# Side-chain substitutions in a minibinder against a DUF2442 protein

The starting design was a 93-residue minibinder that laid its second and third helices against a DUF2442 domain-containing protein from a candidate division KSB1 bacterium. All structures and binding effects here are model predictions, and experiments might show otherwise.

Target sequence: MEKLHDVSEVALQGYSLTFKVNGIPVTCNLAKVSKTLAQATPEQVADMIVDPVGVGFHWPALDEDLSVTGILRDLGIRLPTAKPRVSKQPELT

Starting binder sequence: SLEEELIRNLREALRILAKLIRNKEAVSSEEHEFLIELGSALIRMKNYNPGIPEGQRKLIKIVITVMWKYWATGEIDADKVDEAVKLYDELTN

This is the structural model for those sequences.
Amino acid sequence: MEKLHDVSEVALQGYSLTFKVNGIPVTCNLAKVSKTLAQATPEQVADMIVDPVGVGFHWPALDEDLSVTGILRDLGIRLPTAKPRVSKQPELT
Amino acid sequence: SLEEELIRNLREALRILAKLIRNKEAVSSEEHEFLIELGSALIRMKNYNPGIPEGQRKLIKIVITVMWKYWATGEIDADKVDEAVKLYDELTN
């Protein structure tokens, strides 16, 4: 299955979510990015699913979702591009 | 328009999800990539676009729920896909 991001080292302590995305460490205060999570108990927040393809995080009991790209946008983090995008005018020889 | 693009993308997602139910092996890597990228975009749209009409918002949430189960377990909730198709037909009728 193709991956959107390489997400690893996911750790959750209270409302503090930490993970690496493509090797870059990220720390996110879930209470600042989601009203639903801010209003939830730490036990409800702990019941989180991390997808294997790097899309994001899901809380089934709370019907809440956060995407990795959305978290990065909220935090003002830009990932370096791993490959150049192939354009309409590729480099031909 | 944005609404027309959203509706077109949701139709394509429902087509691929139905294909996963009927014959998982027939789904291409490009179709899997589309679901992953659309899932990330739908989560962002749900979280950051308050102007989405109620019916479209409900459809988006059903599709996200189906995608989370698929990403986490490899299984498709066929009843929820059927619910989503019915709602799509109501919204586009």

Binder helix 2 ran from the target's N-terminal loop, met by E33 and I36, across the strand at 64–67, met by I43, K46 and N47, to a target helix, met by R44 and Y48. On binder helix 3, K61 paired with target D63, while W68 and W71 lay over the target's 51–58 segment.

## 1. S40Q/K61R

S40Q/K61R came out behind the starting design in the prediction. Binder S40 had grazed target L4, V55, S67 and T69, and K61 had formed a salt bridge with target D63. The mutant could not be placed reliably. Arginine preserves the charge, so crowding by glutamine seemed plausible, but neither substitution was tested alone.

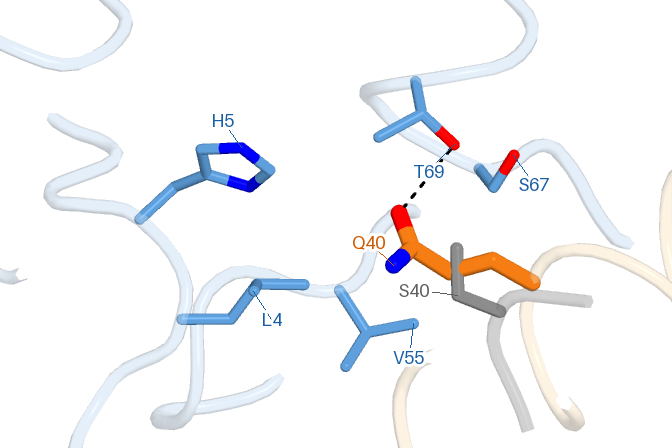
S40Q near target L4, V55, S67 and T69, with the old side chain gray, the new one orange and target residues blue. Throughout, dashed lines are the polar contacts of just the one model drawn; the text counts only contacts that most of the models share.

## 2. K46A

Predicted affinity was lower with K46A. The binder's lysine had formed salt bridges with target E64 and D65, which a methyl group cannot do. Losing that pairing probably explains why no dependable pose emerged.

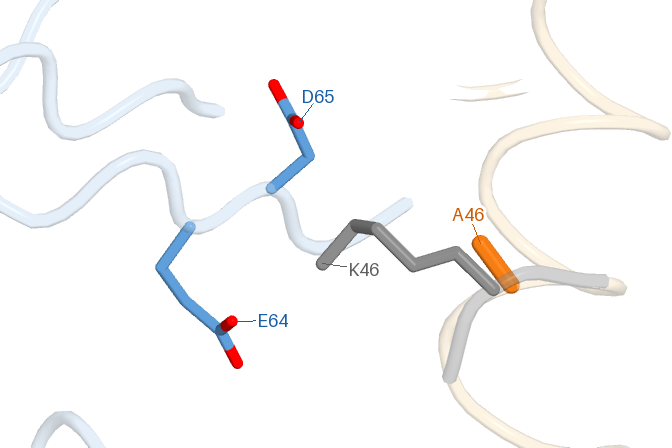
K46A beside target E64 and D65.

## 3. K46H

K46H also scored below the incumbent, and its placement was uncertain. Histidine is shorter than lysine and mostly neutral, so like alanine it presumably could not complement target E64 and D65.

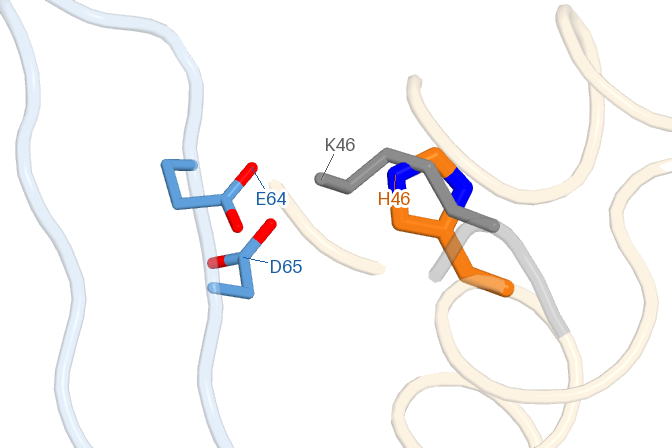
K46H beside target E64 and D65.

## 4. N47H/W68K

With N47H/W68K, the modelled interaction got weaker. Binder N47 had hydrogen-bonded to the backbone of target D65, while W68 had bonded to the same aspartate and covered target D51 and G56–H58. No clear binding mode remained. Either altered hydrogen-bond geometry at 47 or a partly buried charge at 68 could have been responsible.

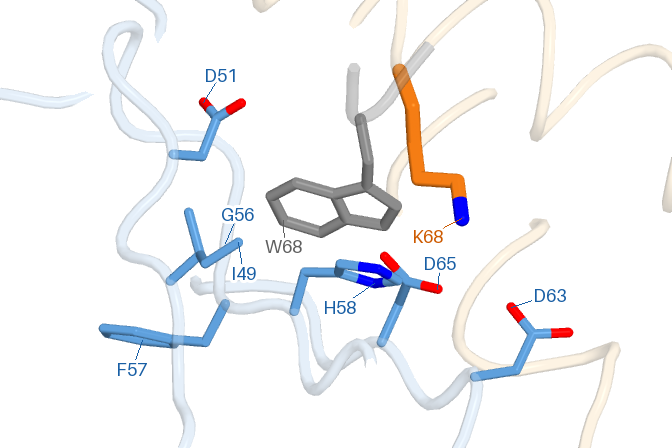
W68K among target D51, G56, F57, H58 and D65.

## 5. I36F/Y48F

The I36F/Y48F mutant fell behind in the prediction and lacked a trustworthy pose. Binder I36 had nestled among target M1, E2, L4 and V53, where a ring may be too bulky. Y48F removed the hydroxyl from a side chain that had hydrogen-bonded to target D74 and the G70 backbone, another possible cost.

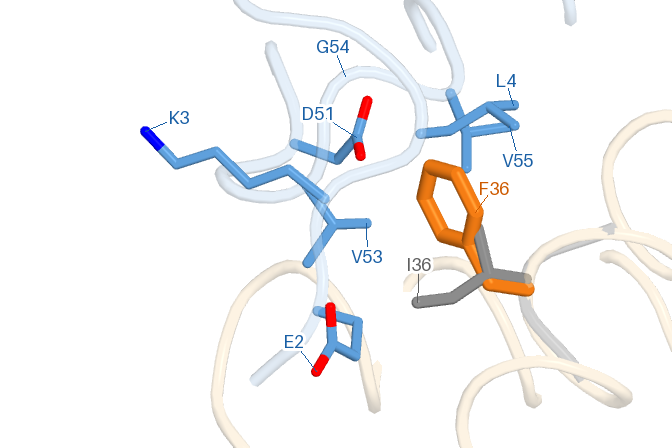
I36F, overlaid on the incumbent's pose, near target E2, L4, V53 and V55.

## 6. I36E

I36E lowered predicted affinity and left the docking unresolved. It put a carboxylate where isoleucine had met hydrophobic target L4 and V53, close to acidic E2. Lost packing and charge repulsion were both likely penalties.

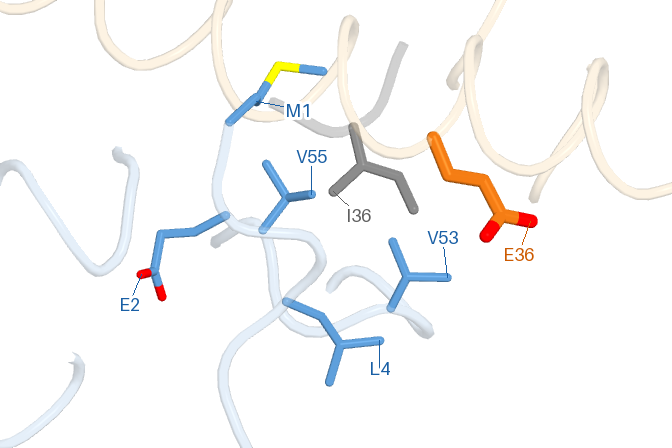
I36E with target M1, E2, L4 and V53.

## 7. I43H/W68F

I43H/W68F scored below the incumbent. Binder I43 had rested on the target strand at D65, L66 and S67, where a polar ring might fit poorly. Phenylalanine at 68 also lacked the indole NH that had bonded to target D65. Without a reliable complex, the two effects could not be separated.

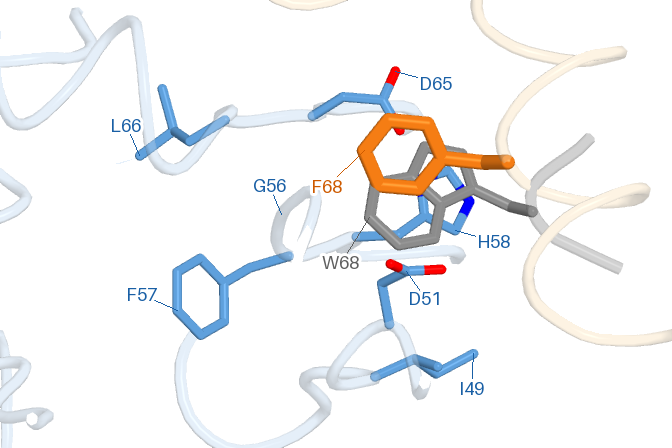
W68F facing target D51, F57, H58 and D65.

## 8. I43P/W68F

Pairing I43P with W68F weakened the modelled interaction, again with no settled pose. Proline lacks a backbone NH and may have distorted binder helix 2 just where it crossed target D65–S67, although W68F could have contributed.

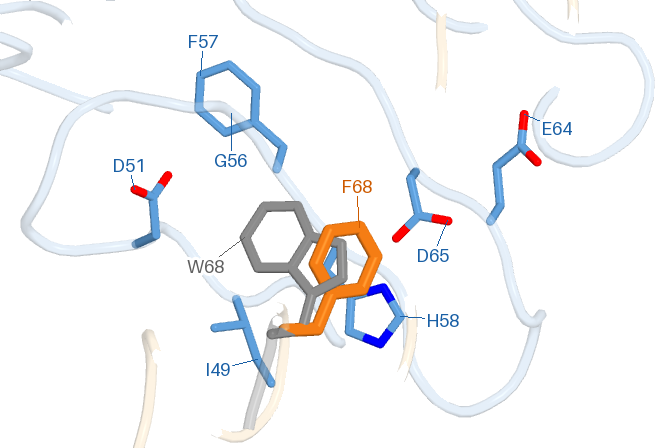
W68F, superposed on the incumbent's pose, with target D51, F57, H58 and D65.

## 9. I43N/T65K

For I43N/T65K, predicted affinity was lower and the binding geometry unclear. Binder T65 had made no persistent contact, whereas I43 had covered the target strand. That cast suspicion on the polar asparagine, without clearing the lysine.

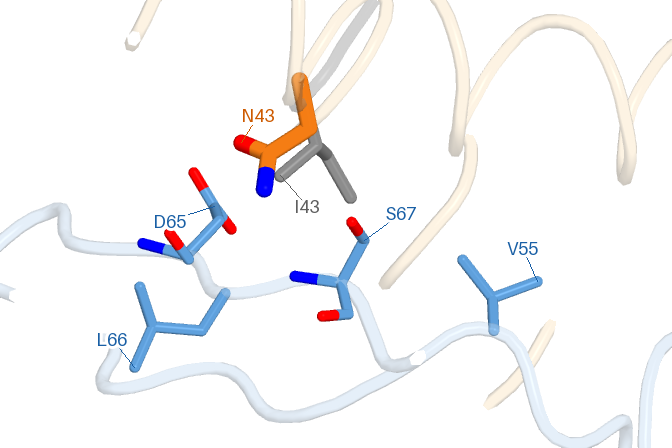
I43N, laid onto the incumbent's pose, against target V55, D65, L66 and S67.

## 10. I64Y/W71V

I64Y/W71V came out behind in the prediction, with no convincing placement. Binder I64 had only brushed target D65, but W71 had spread across target D51, V53 and V55. Valine probably covered too little of that loop, and tyrosine may have added crowding.

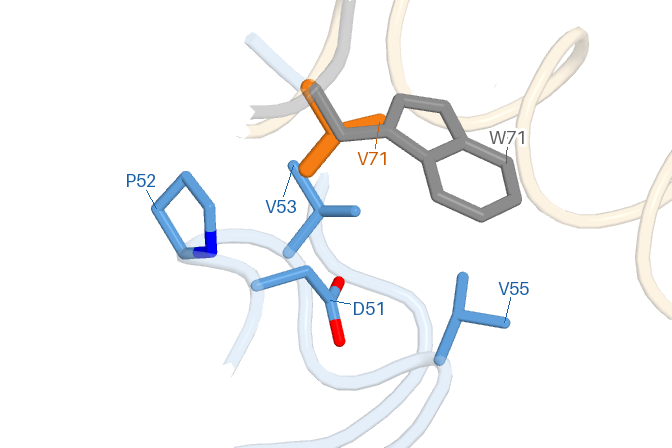
W71V, overlaid on the incumbent's pose, by target D51, P52, V53 and V55.

## 11. E33F

E33F scored far above the starting design and became the incumbent. The binder's glutamate had sat against target E2, like charge beside like. Phenylalanine kept contact with E2 and added target L4, suggesting that it both relieved repulsion and buried hydrophobic surface. Elsewhere, binder E37 gained a hydrogen bond to target Q89, while binder W68 and Y70 stopped packing against target D65 and M1, respectively.

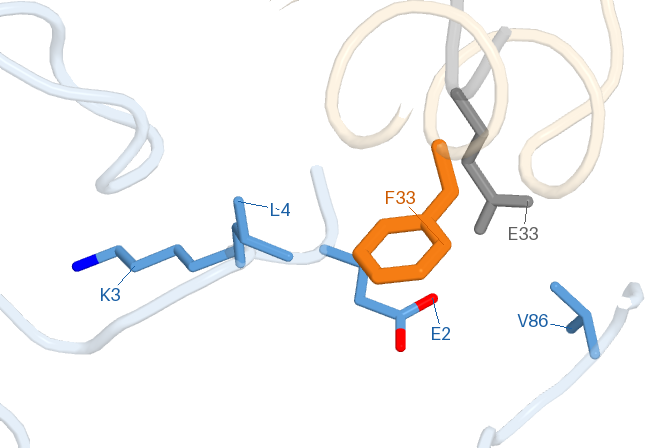
E33F beside target E2, K3 and L4.

## 12. N9E/E37G

Adding N9E/E37G to the new incumbent made the modelled interaction weaker. On binder helix 1, N9 had skimmed target P90–L92, and E9 now leaned on P90; binder F33 also reached target R85. Glycine, however, gave up E37's hydrogen bond and packing with target Q89. That loss, or glycine's poor helix propensity, may have outweighed the gains.

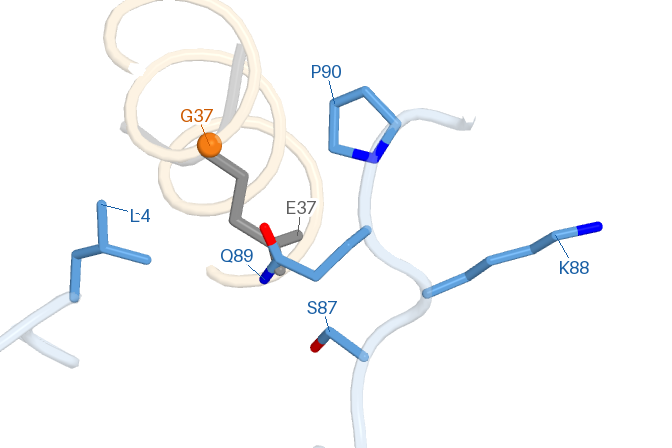
E37G near target L4, Q89 and P90.

## 13. N9W/I43Y

N9W/I43Y gave far lower predicted affinity and no credible pose. Binder N9 had been peripheral, while I43 sat directly on target D65–S67. An oversized tyrosine would fit the poor showing of other replacements at 43, though each came with a second substitution.

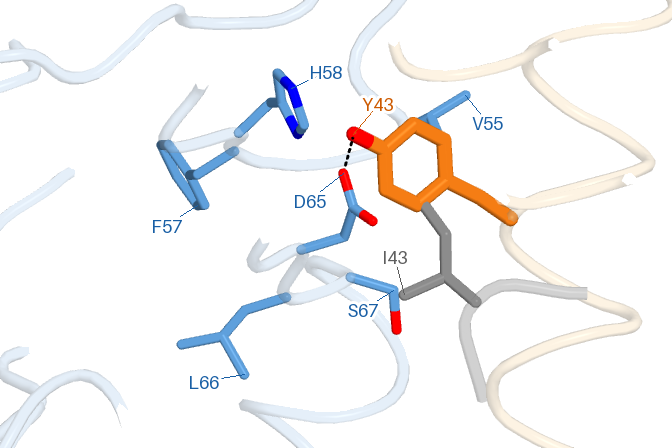
I43Y against target V55, D65, L66 and S67.

## 14. I36F/M45D

I36F/M45D finished far behind in the prediction and could not be docked with confidence. Phenylalanine again replaced an isoleucine fitted against target M1, L4, V53 and V55. Binder M45 had scarcely reached target L92, so any harm from aspartate may have come through destabilizing helix 2.

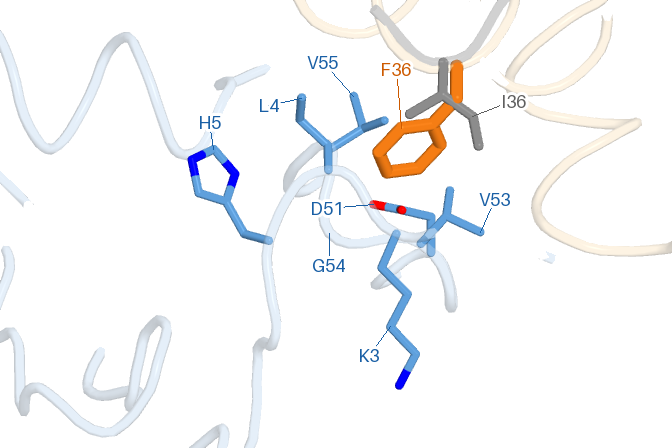
I36F, superposed on the incumbent's pose, among target L4, V53 and V55.

## 15. E5D/L38A

Predicted affinity was essentially unchanged by E5D/L38A, and the incumbent stayed. The shorter side chains let go of target E91 and P90, respectively. Binder I36 also lost target M1, and binder E37 lost target Q89. These contacts apparently mattered little, which made the Q89 bond alone an unlikely explanation for mutant 12.

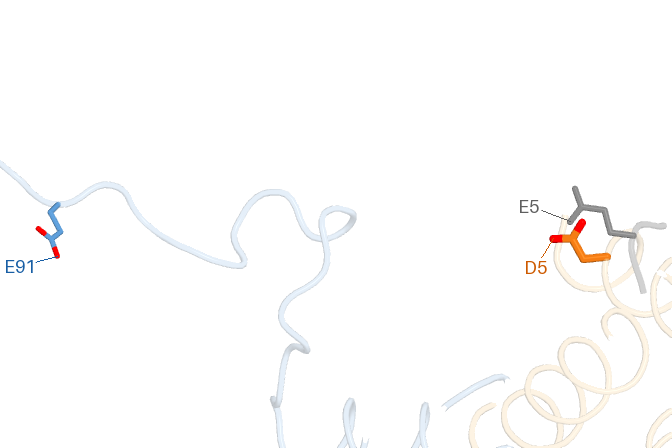
E5D with target E91.

## 16. I64A/W71Y

The modelled interaction became much weaker with I64A/W71Y, and the pose was undetermined. Alanine trimmed a residue in light contact with target D65, and tyrosine offered a smaller ring to target D51, V53 and V55. Together with mutant 10, this suggested a need for the full indole, though binder position 64 changed both times.

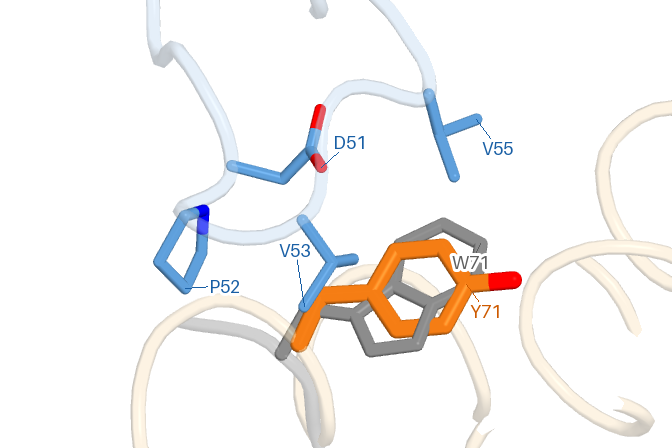
W71Y, laid onto the incumbent's pose, by target D51, P52, V53 and V55.

## 17. R44D/T65R

R44D/T65R came out ahead in the prediction and was carried forward with E33F. Binder R44 had lain against target T69, G70 and T93; D44 instead hydrogen-bonded to target S67. Where T65 had made no lasting contact, binder R65 formed salt bridges with target D63 and D65, and both packed against and hydrogen-bonded to target H58.

The pose shifted, bringing binder W68, Y70 and W71 onto target V50, M1 and P52, respectively, and parting binder E37 from target Q89. A long cation plausibly suited the acidic strand, but the gain belonged to the pair.

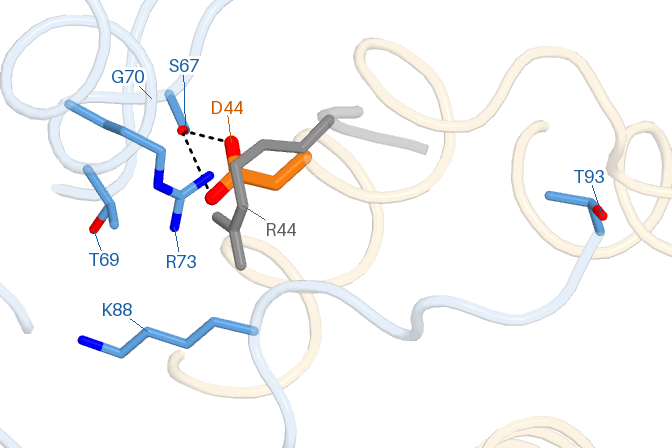
R44D near target S67, T69, G70 and T93.

## 18. F34V/W68V

With F34V/W68V, predicted affinity was higher, and both substitutions were kept. Binder position 34 had no steady target contact before or after. W68 had covered target I49–D51 and G56–H58, whereas V68 touched only H58. Binder S40, I64 and R65 gained packing against target V55, D65 and P60, respectively, while binder I36 and Y70 left target M1.

A compact hydrophobe may have let the helices settle closer, as lysine and phenylalanine perhaps could not in their different backgrounds. The contacts did not reveal what F34V contributed.

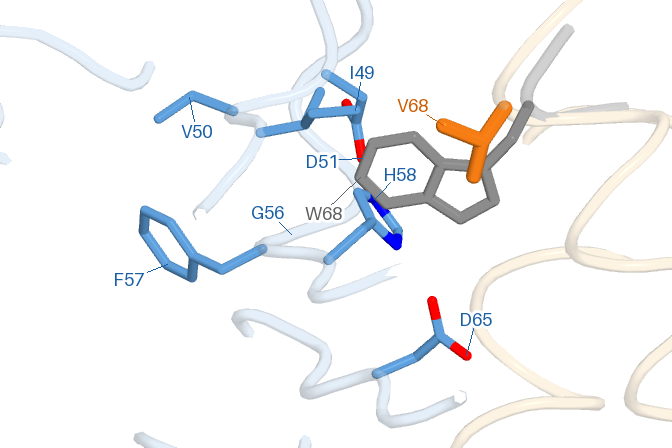
W68V facing target I49, V50, D51, G56, F57 and H58.

## The best design and what the target wants

The best design carried E33F/F34V/R44D/T65R/W68V. It came out far ahead of the start in the prediction, with a confidently modelled interface.

Final binder sequence: SLEEELIRNLREALRILAKLIRNKEAVSSEEHFVLIELGSALIDMKNYNPGIPEGQRKLIKIVIRVMVKYWATGEIDADKVDEAVKLYDELTN

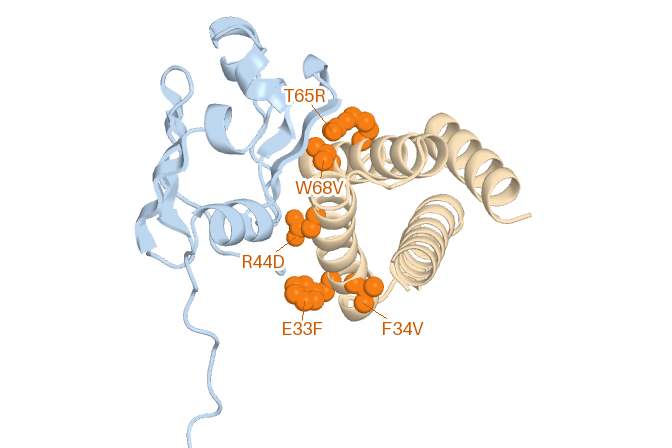
The final complex, with the target pale blue, the binder pale orange and side chains that differ from the start as orange spheres.

The predictions favored hydrophobic binder residues along the target's loops and strand: phenylalanine at 33 against target E2 and L4, isoleucines at 36 and 43, and tryptophan at 71 over target D51–V55. They favored long cations facing target D63–D65, namely binder K46 and R65. Binder D44, N47 and Y48 supplied hydrogen bonds to target S67, the D65 backbone and G70/D74, respectively. A small valine sufficed at binder 68 in the final background.

The predictions argued against acids at binder 33 or 36 and against removing the charge at 46, each shown by single substitutions. Less directly, paired substitutions warned against enlarging binder 36 or 40, replacing I43, or shrinking W71.